The target is a type II toxin-antitoxin system RelE/ParE family toxin from Methanomicrobiales: MTFRLMVDKRALGFLNSLEAKDQRIIKEKLKILQENPYPGSDGDKEKLHTNKKRESYRLHVARSFTVIYNINPDDNLVFITHIMSIEKAHRRYGRI

The starting binder is a nanobody: EVQLVESGGGLVQAGGSLRLSCVASGIDISDDPMAWYRQPPGNERDWVATIYGDSIQYADSVKGRFTVSRDNAKNTLYLQMNSLEPEDTATYYCWDHQDDIWGQGTLVTVSS

Predicted complex (target, then binder):
């Protein structure tokens, strides 16, 4: 199944603020979510334990960035809610 | 109390247009993924379109005829439906993905 990605305005702004190399790395990694956004044996995707009604997931990118997302499986949509440096992710969420 | 309230449905002839509104109260929908669904009589609810940030995705069956917009100042989601066909007949619902809240629906009937 192929998922369509929809990106939060602020997350897109962060992505566009990065050096071209980093933008390319993140965009390539996001394609994995289009094929399969669920965690598996690769270890790069993880379900987050939150108090929110909707389940959140994270995707590690090149040990430098974290992507936070939600999945709508009924419509094959993935909502990219945050893109941040791994350093910032540690400060907001602890080690994720 | 959190509510989504759809309005603007009615009877229209094929080829006509309608604009649906979905007014939110008790939540701020401006940053949420918001969607329109429809349920034809006797059928399951079908996805119509989703808006998130500045991007919108449409079901193939409505692409080019339907337009979603959002007025954040009024906390309102819109569905502009043009070139309506009898198969567009359904109850139309708006939905907030983040809070998993549905509206009550508004009936659109397209006559031939």
């Amino acid at each position: 199944m192929t998922f369509r990605l929809m990106v939060d305005k602020r997350a897109l702004g962060f992505l566009n603020s990065l050096e071209a190399k980093d933008q390319r790395i993140i965009k390539e990694k996001l394609k994995i979510l289009q094929e399969n956004p669920y965690p598996g044996s690769d270890g790069d995707k993880e379900k987050l334990h939150t108090n929110k009604k909707r389940e959140s997931y994270r995707l590690h990118v090149a040990r430098s960035f974290t992507v936070i997302y939600n999945i709508n499986p009924d419509d094959n949509l993935v909502f990219i809610t945050h893109i941040m440096s791994i350093e910032k992710a540690h400060r907001r969420y602890g080690r994720i | 109390e959190v509510q989504l309230v759809e309005s603007g449905g009615g009877l229209v002839q094929a080829g006509g247009s309608l604009r649906l509104s979905c007014v939110a109260s008790g939540i701020d929908i401006s940053d949420d993924p918001m969607a329109w669904y429809r349920q034809p009589p006797g059928n399951e609810r079908d996805w119509v379109a989703t808006i998130y940030g500045d991007s919108i995705q449409y079901a193939d069956s409505v692409k080019g005829r339907f337009t979603v917009s959002r007025d954040n100042a009024k906390n309102t989601l819109y569905l502009q439906m043009n070139s309506l066909e009898p198969e567009d007949t359904a109850t139309y619902y708006c939905w907030d993905h983040q809070d998993d809240i549905w509206g009550q629906g508004t009936l659109v009937t397209v006559s031939s």

The target site spans strand residues such as Met6, Asn70 and Phe79, the segment from Asp8 to Arg10, and a basic loop carrying Lys52, Lys53 and Arg54. Numbering is sequential along each chain, not by an antibody scheme. All structures and binding effects here are model predictions, and experiments might disagree. The starting design is the first lead and has no reliable pose.

What do Ile56Thr in CDR2 and His97Leu in CDR3, neither with known contacts, do to the interaction?

They loosen it, the prediction says. The mutant has no dependable pose either, so contacts cannot explain why, and the lead stays.

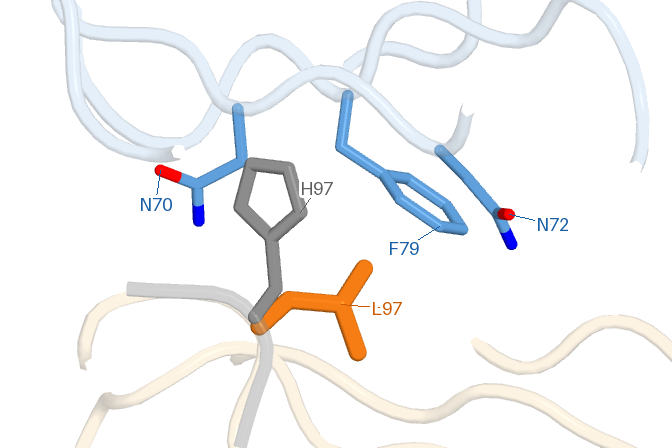
His97Leu, superposed near target Asn70, Asn72 and Phe79, with the old side chain gray, the new orange and the target blue. In every panel, a dashed line is a polar contact in that particular model; the text counts only contacts that most of the models share.

Before ordering Pro33Val in CDR1 with Asp100Tyr in CDR3, again with no contacts to go on, should we expect binding to suffer?

Yes, predicted binding suffers. The pose remains uncertain, and both are dropped.

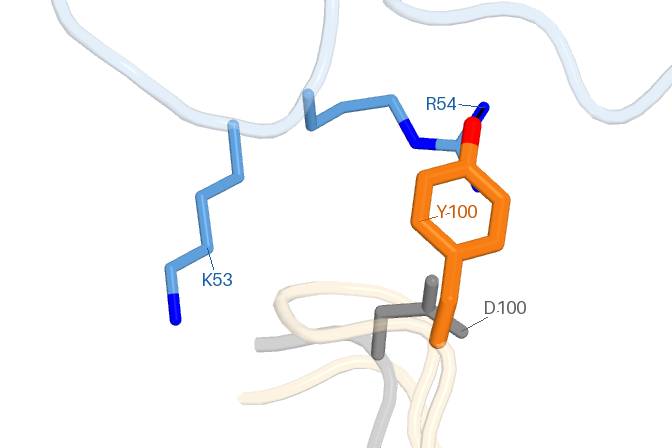
Asp100Tyr with target Lys53 and Arg54.

Does pairing Pro33Leu with Asp54Glu in CDR2, both without established partners, weaken the interaction?

Yes, the modelled interaction weakens. No settled pose emerges to suggest a cause, and neither is kept.

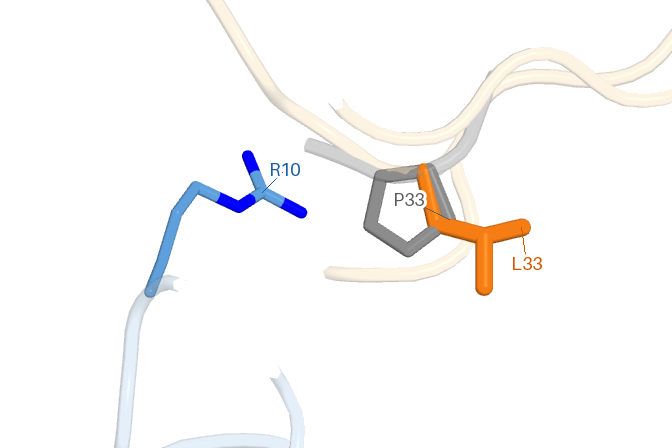
Pro33Leu, superposed near target Arg10.

What happens with Ile51Gln in CDR2 and Asp99Gly in CDR3, whose contacts are likewise unknown?

Nothing notable is predicted. The mutant still lacks a trustworthy pose, and the starting design remains the current lead.

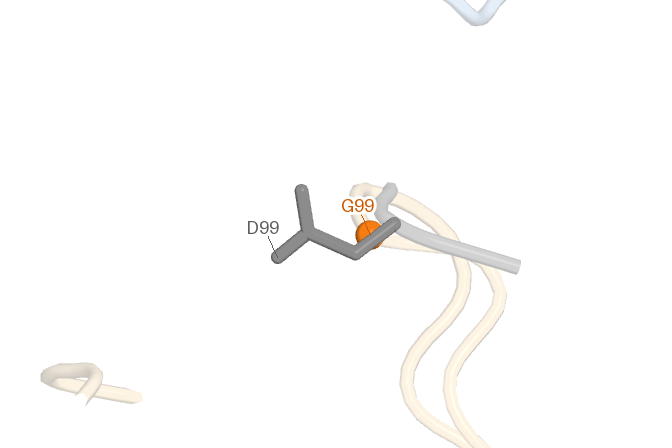
Asp99Gly, with no target residue near enough to draw.

Would Tyr52Leu and Ile56Tyr, at two CDR2 positions with no defined contacts, hurt binding?

No, they are predicted to help, and both carry forward. A pose appears, with Leu52 against target Met6, Val7, Asp8 and Phe79, and Tyr56 grazing Met6. Leucine may fit this largely nonpolar patch better than the bulkier tyrosine, though either replacement could be responsible.

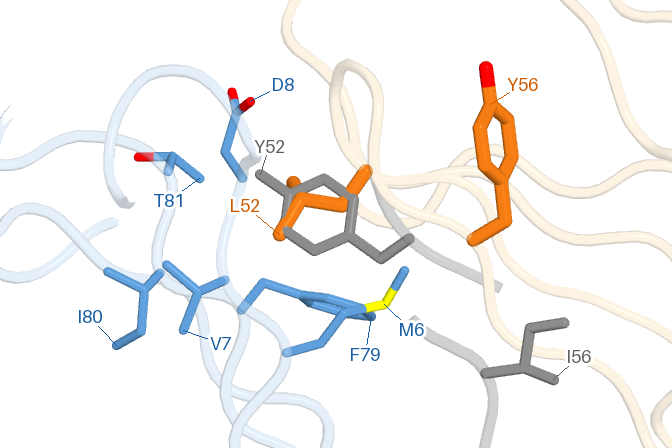
Tyr52Leu and Ile56Tyr with target Met6, Val7, Asp8 and Phe79.

The binder's Gly53 only brushes target Asp8, and its Asp54 rests on target Lys9. Do Gly53Arg and Asp54Ser weaken the interaction?

No, the computed interaction tightens, and this becomes the current lead. Arg53 makes a salt bridge to target Asp8, packs against Thr81 and His82, and hydrogen-bonds to the Thr81 backbone, while Ser54 hydrogen-bonds to Asp8. Giving that acid a positive partner and removing a negative neighbor probably outweighs Arg53's closeness to target Arg10.

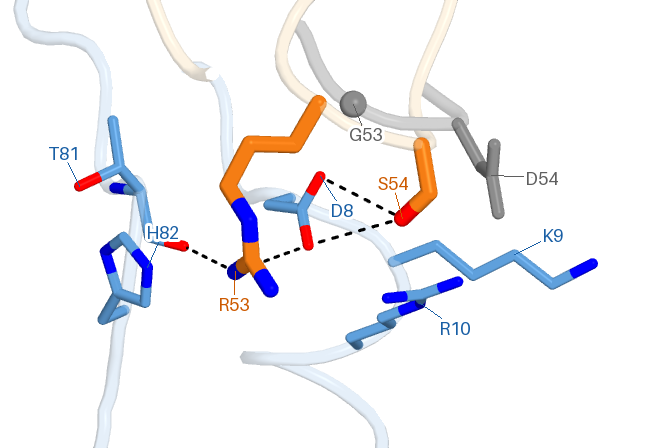
Gly53Arg and Asp54Ser with target Asp8, Arg10, Thr81 and His82.

Binder His97 hydrogen-bonds to target Arg54 and the Ile71 backbone and touches Asn72 and Phe79, while binder Asp100 forms salt bridges with target Lys53 and Arg54. What do His97Asn and Asp100Glu do?

They tighten the predicted interaction, and both stay. Asn97 keeps those partners and adds a hydrogen bond to Asn72, suggesting that a small amide suits this polar spot. Glu100 retains only the Arg54 salt bridge and nears target Asp74, and binder Asp31 loses its bridge to target Arg92, so the gain comes with trade-offs.

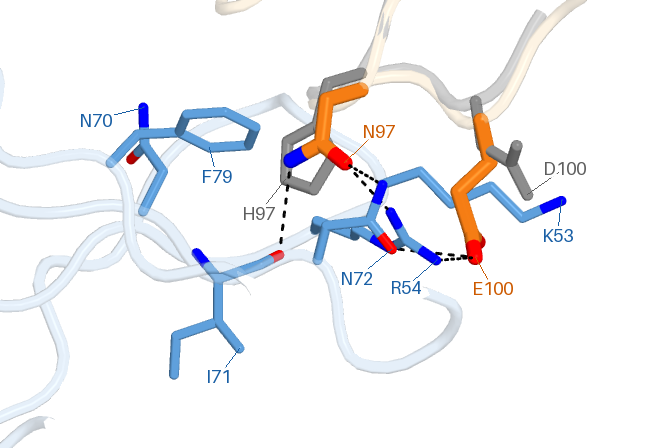
His97Asn and Asp100Glu with target Lys53, Arg54, Ile71, Asn72 and Phe79.

Binder Pro33 sits against target Asn70 and Phe79, and binder Glu100 pairs with target Arg54. Is there any harm in ordering Pro33Lys with Glu100Tyr?

Yes, predicted binding suffers badly, so the lead stands. The pose becomes unreliable. Adding a positive charge and removing a negative one plausibly suits this basic surface poorly.

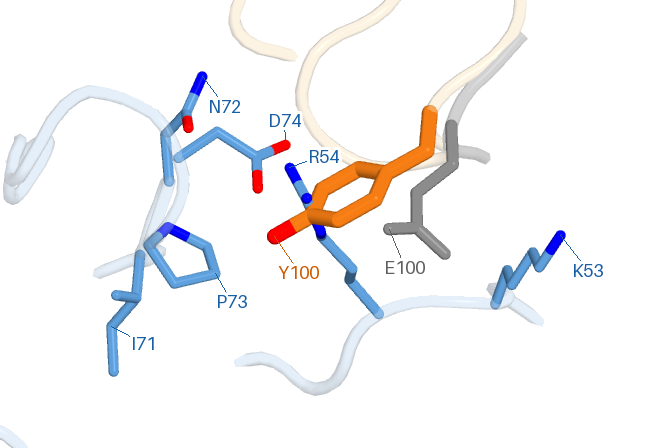
Glu100Tyr, superposed near target Lys53, Arg54 and Asp74.

Binder Arg53 engages target Asp8, Thr81 and His82, and binder Gln98 touches target Lys52 and Asn70 while bonding to the basic loop's backbone. Do Arg53Asp and Gln98Asn weaken the interaction?

Yes, greatly, in the model, and both are discarded. No clear pose survives. Aspartate could repel target Asp8, and the shorter asparagine may fall short of glutamine's contacts.

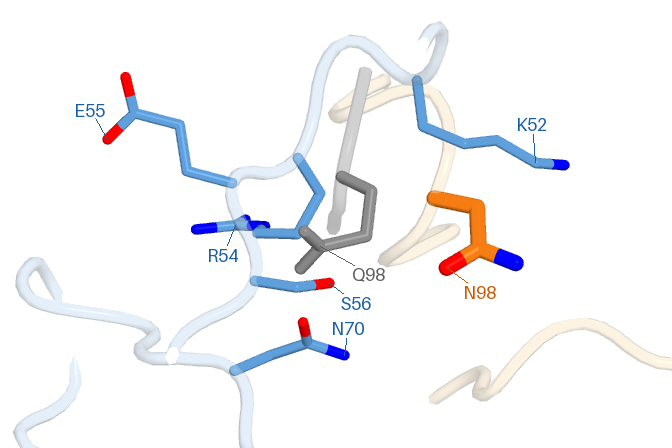
Gln98Asn with target Lys52, Arg54 and Asn70.

Binder Ser55 hydrogen-bonds along target Val7 to Lys9, and binder Asp99 has a salt bridge to target Lys52. What is the effect of Ser55Pro with Asp99Tyr?

The predicted interaction tightens, giving a new lead. Pro55 just skims target Lys9, and Tyr99 lies against Lys52. Binder Tyr56 now packs on target Met6 and Val7, and binder Arg53 gains a backbone hydrogen bond to Asp8. The lost polar contacts make the gain hard to explain, though proline may stiffen CDR2 in a useful shape.

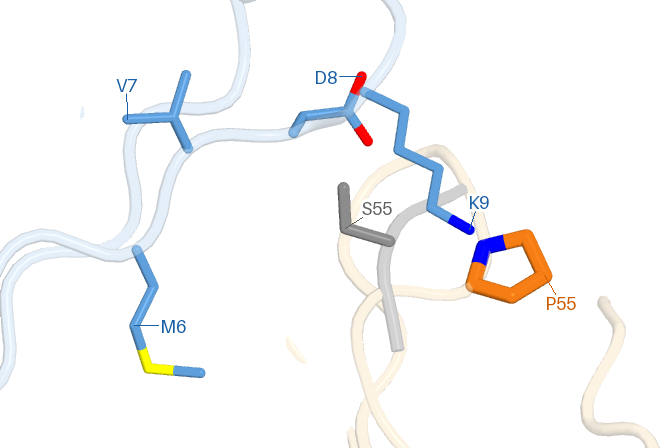
Ser55Pro with target Met6, Val7, Asp8 and Lys9.

Binder Leu52 rests on target Asp8 and Phe79, while binder Trp95 makes faint contact with target Arg54 and Asn72. Would Leu52Tyr with Trp95Leu cost any binding?

Yes, a great deal is predicted to go, along with the defined pose, and neither is kept. Tyrosine may crowd leucine's niche, consistent with the earlier gain when it was removed, but tryptophan could also be supporting the nanobody's loops.

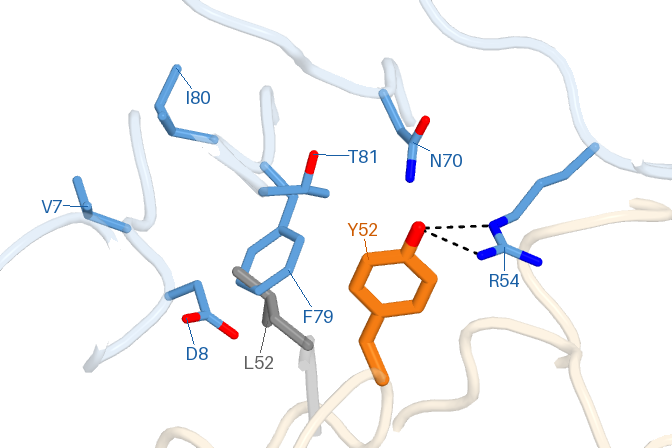
Leu52Tyr with target Val7, Asp8 and Phe79.

Binder Asp32 forms a salt bridge with target Lys52, as binder Arg53 does with target Asp8. Do Asp32Lys and Arg53Glu weaken the interaction?

Yes, the modelled interaction is far weaker, and the current lead holds. The mutant has no firm pose, perhaps because each reversal turns an attraction into a repulsion.

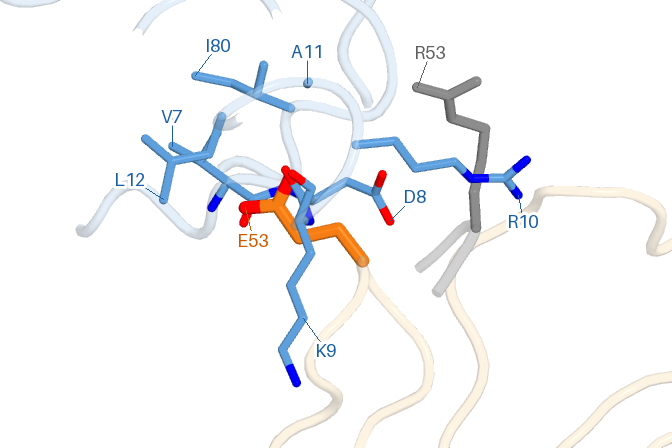
Arg53Glu, superposed near target Asp8, Lys9 and Arg10.

Binder Ser54 hydrogen-bonds to target Asp8 and Arg10, and binder Tyr56 covers target Met6 and Val7. What do Ser54Asn and Tyr56His do?

They are expected to loosen the interaction and are set aside. Asn54 keeps only its backbone bond to Asp8, and His56 reaches only Met6. Lost hydrogen bonds and a smaller ring are both plausible causes, even though binder Leu52 picks up contact with Met6 and Val7.

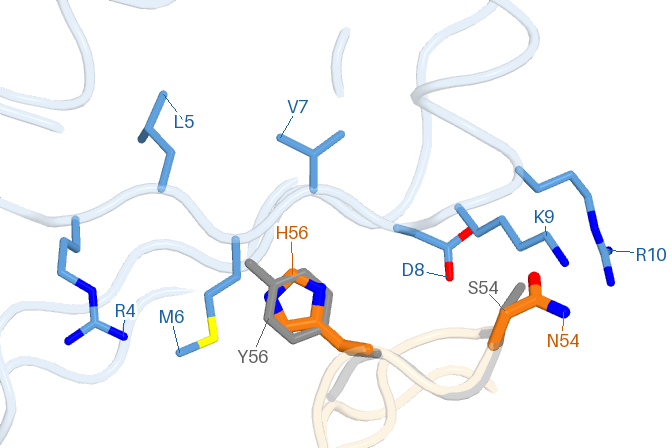
Ser54Asn and Tyr56His with target Met6, Val7, Asp8 and Arg10.

With binder Arg53 paired to target Asp8 and binder Tyr99 against target Lys52, would ordering Arg53Glu with Tyr99Asp risk a loss?

Yes, predicted binding drops sharply and the pose is no longer credible, so the lead is unchanged. Earlier leads tolerate Asp99, which points toward the acid at position 53 as the likelier cause.

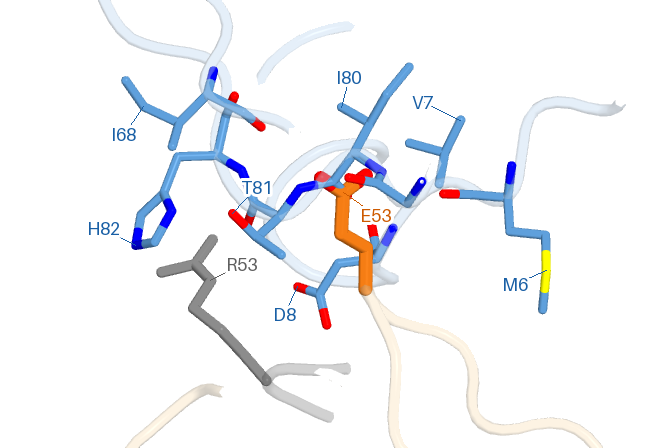
Arg53Glu, superposed near target Asp8, Thr81 and His82.

Binder Pro33 contacts target Asn70 and Phe79, and binder Ser54 bonds to target Asp8 and Arg10. Do Pro33Gly and Ser54Asp weaken the interaction?

Yes, by a wide computed margin, and neither carries forward. Gly33 makes no lasting contact. Asp54 gains a salt bridge to Arg10 but sits near the like-charged Asp8, and binder Asn97 loses its bond to the target's Ile71 backbone. The new bridge apparently cannot offset lost packing, a floppier CDR1 or that repulsion.

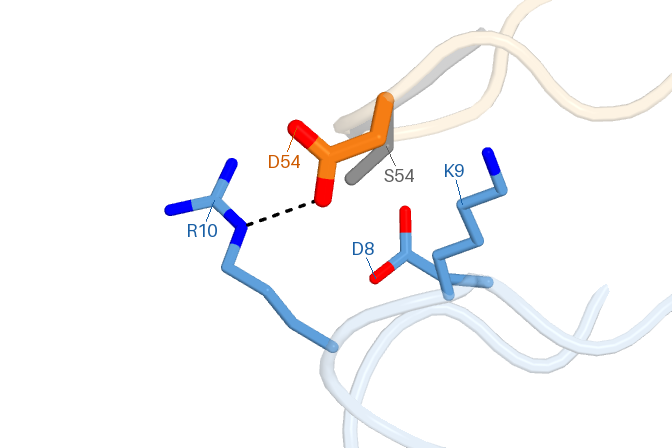
Ser54Asp with target Asp8, Lys9 and Arg10.

What do Asp32Pro and Arg53Asn do, given that the old side chains form salt bridges to target Lys52 and Asp8?

They loosen the predicted interaction severely, leaving no convincing pose, and are dropped. Neither introduces a charge, so losing the two bridges may be enough, though proline could also distort CDR1.

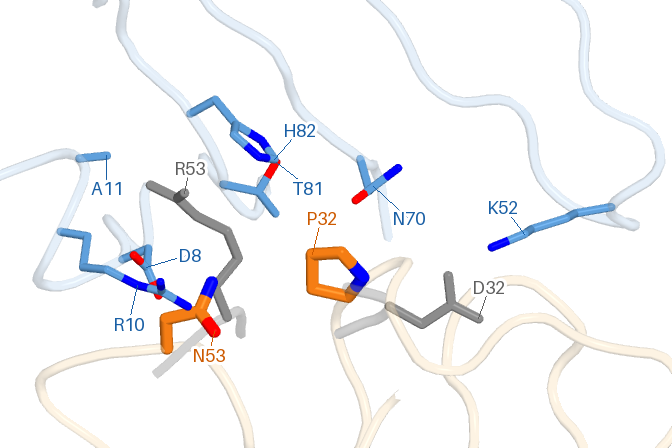
Arg53Asn and Asp32Pro, superposed near target Asp8, Lys52 and Thr81.

The best design overall is the lead that gained Ser55Pro and Asp99Tyr, with a confident modelled interface and far better predicted binding than the start: EVQLVESGGGLVQAGGSLRLSCVASGIDISDDPMAWYRQPPGNERDWVATILRSPYQYADSVKGRFTVSRDNAKNTLYLQMNSLEPEDTATYYCWDNQYEIWGQGTLVTVSS

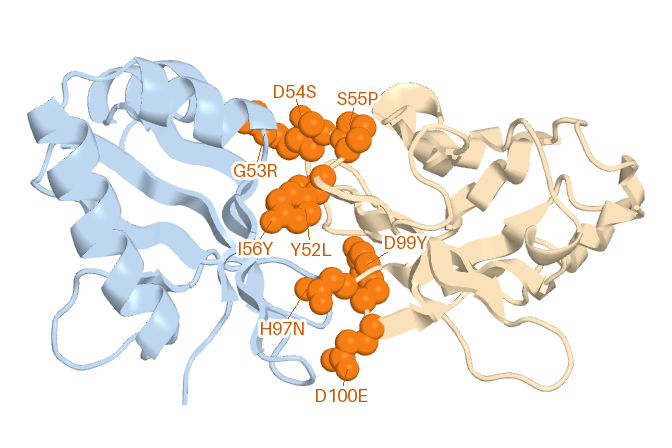
The final complex, target pale blue and binder pale orange, with side chains that differ from the start as orange spheres.

What does this target want from a binder?

Replacements always come in pairs here, so single positions are judged by inference. In CDR2, the predictions favor arginine at 53 and a small hydroxyl at 54 to engage target Asp8. They also favor leucine at 52 against target Phe79, proline at 55, and tyrosine at 56 over target Met6 and Val7.

In CDR1 and CDR3, they favor acids at 32 and 100 facing target Lys52 and Arg54, proline at 33 against Asn70 and Phe79, hydrogen-bonding amides at 97 and 98, and tyrosine at 99 beside Lys52.

They argue most consistently against replacing binder Arg53, especially with an acid, or binder Pro33. They also discourage lysine in CDR1 near the target's basic loop, tyrosine at 52, and an acid at 54 beside target Asp8.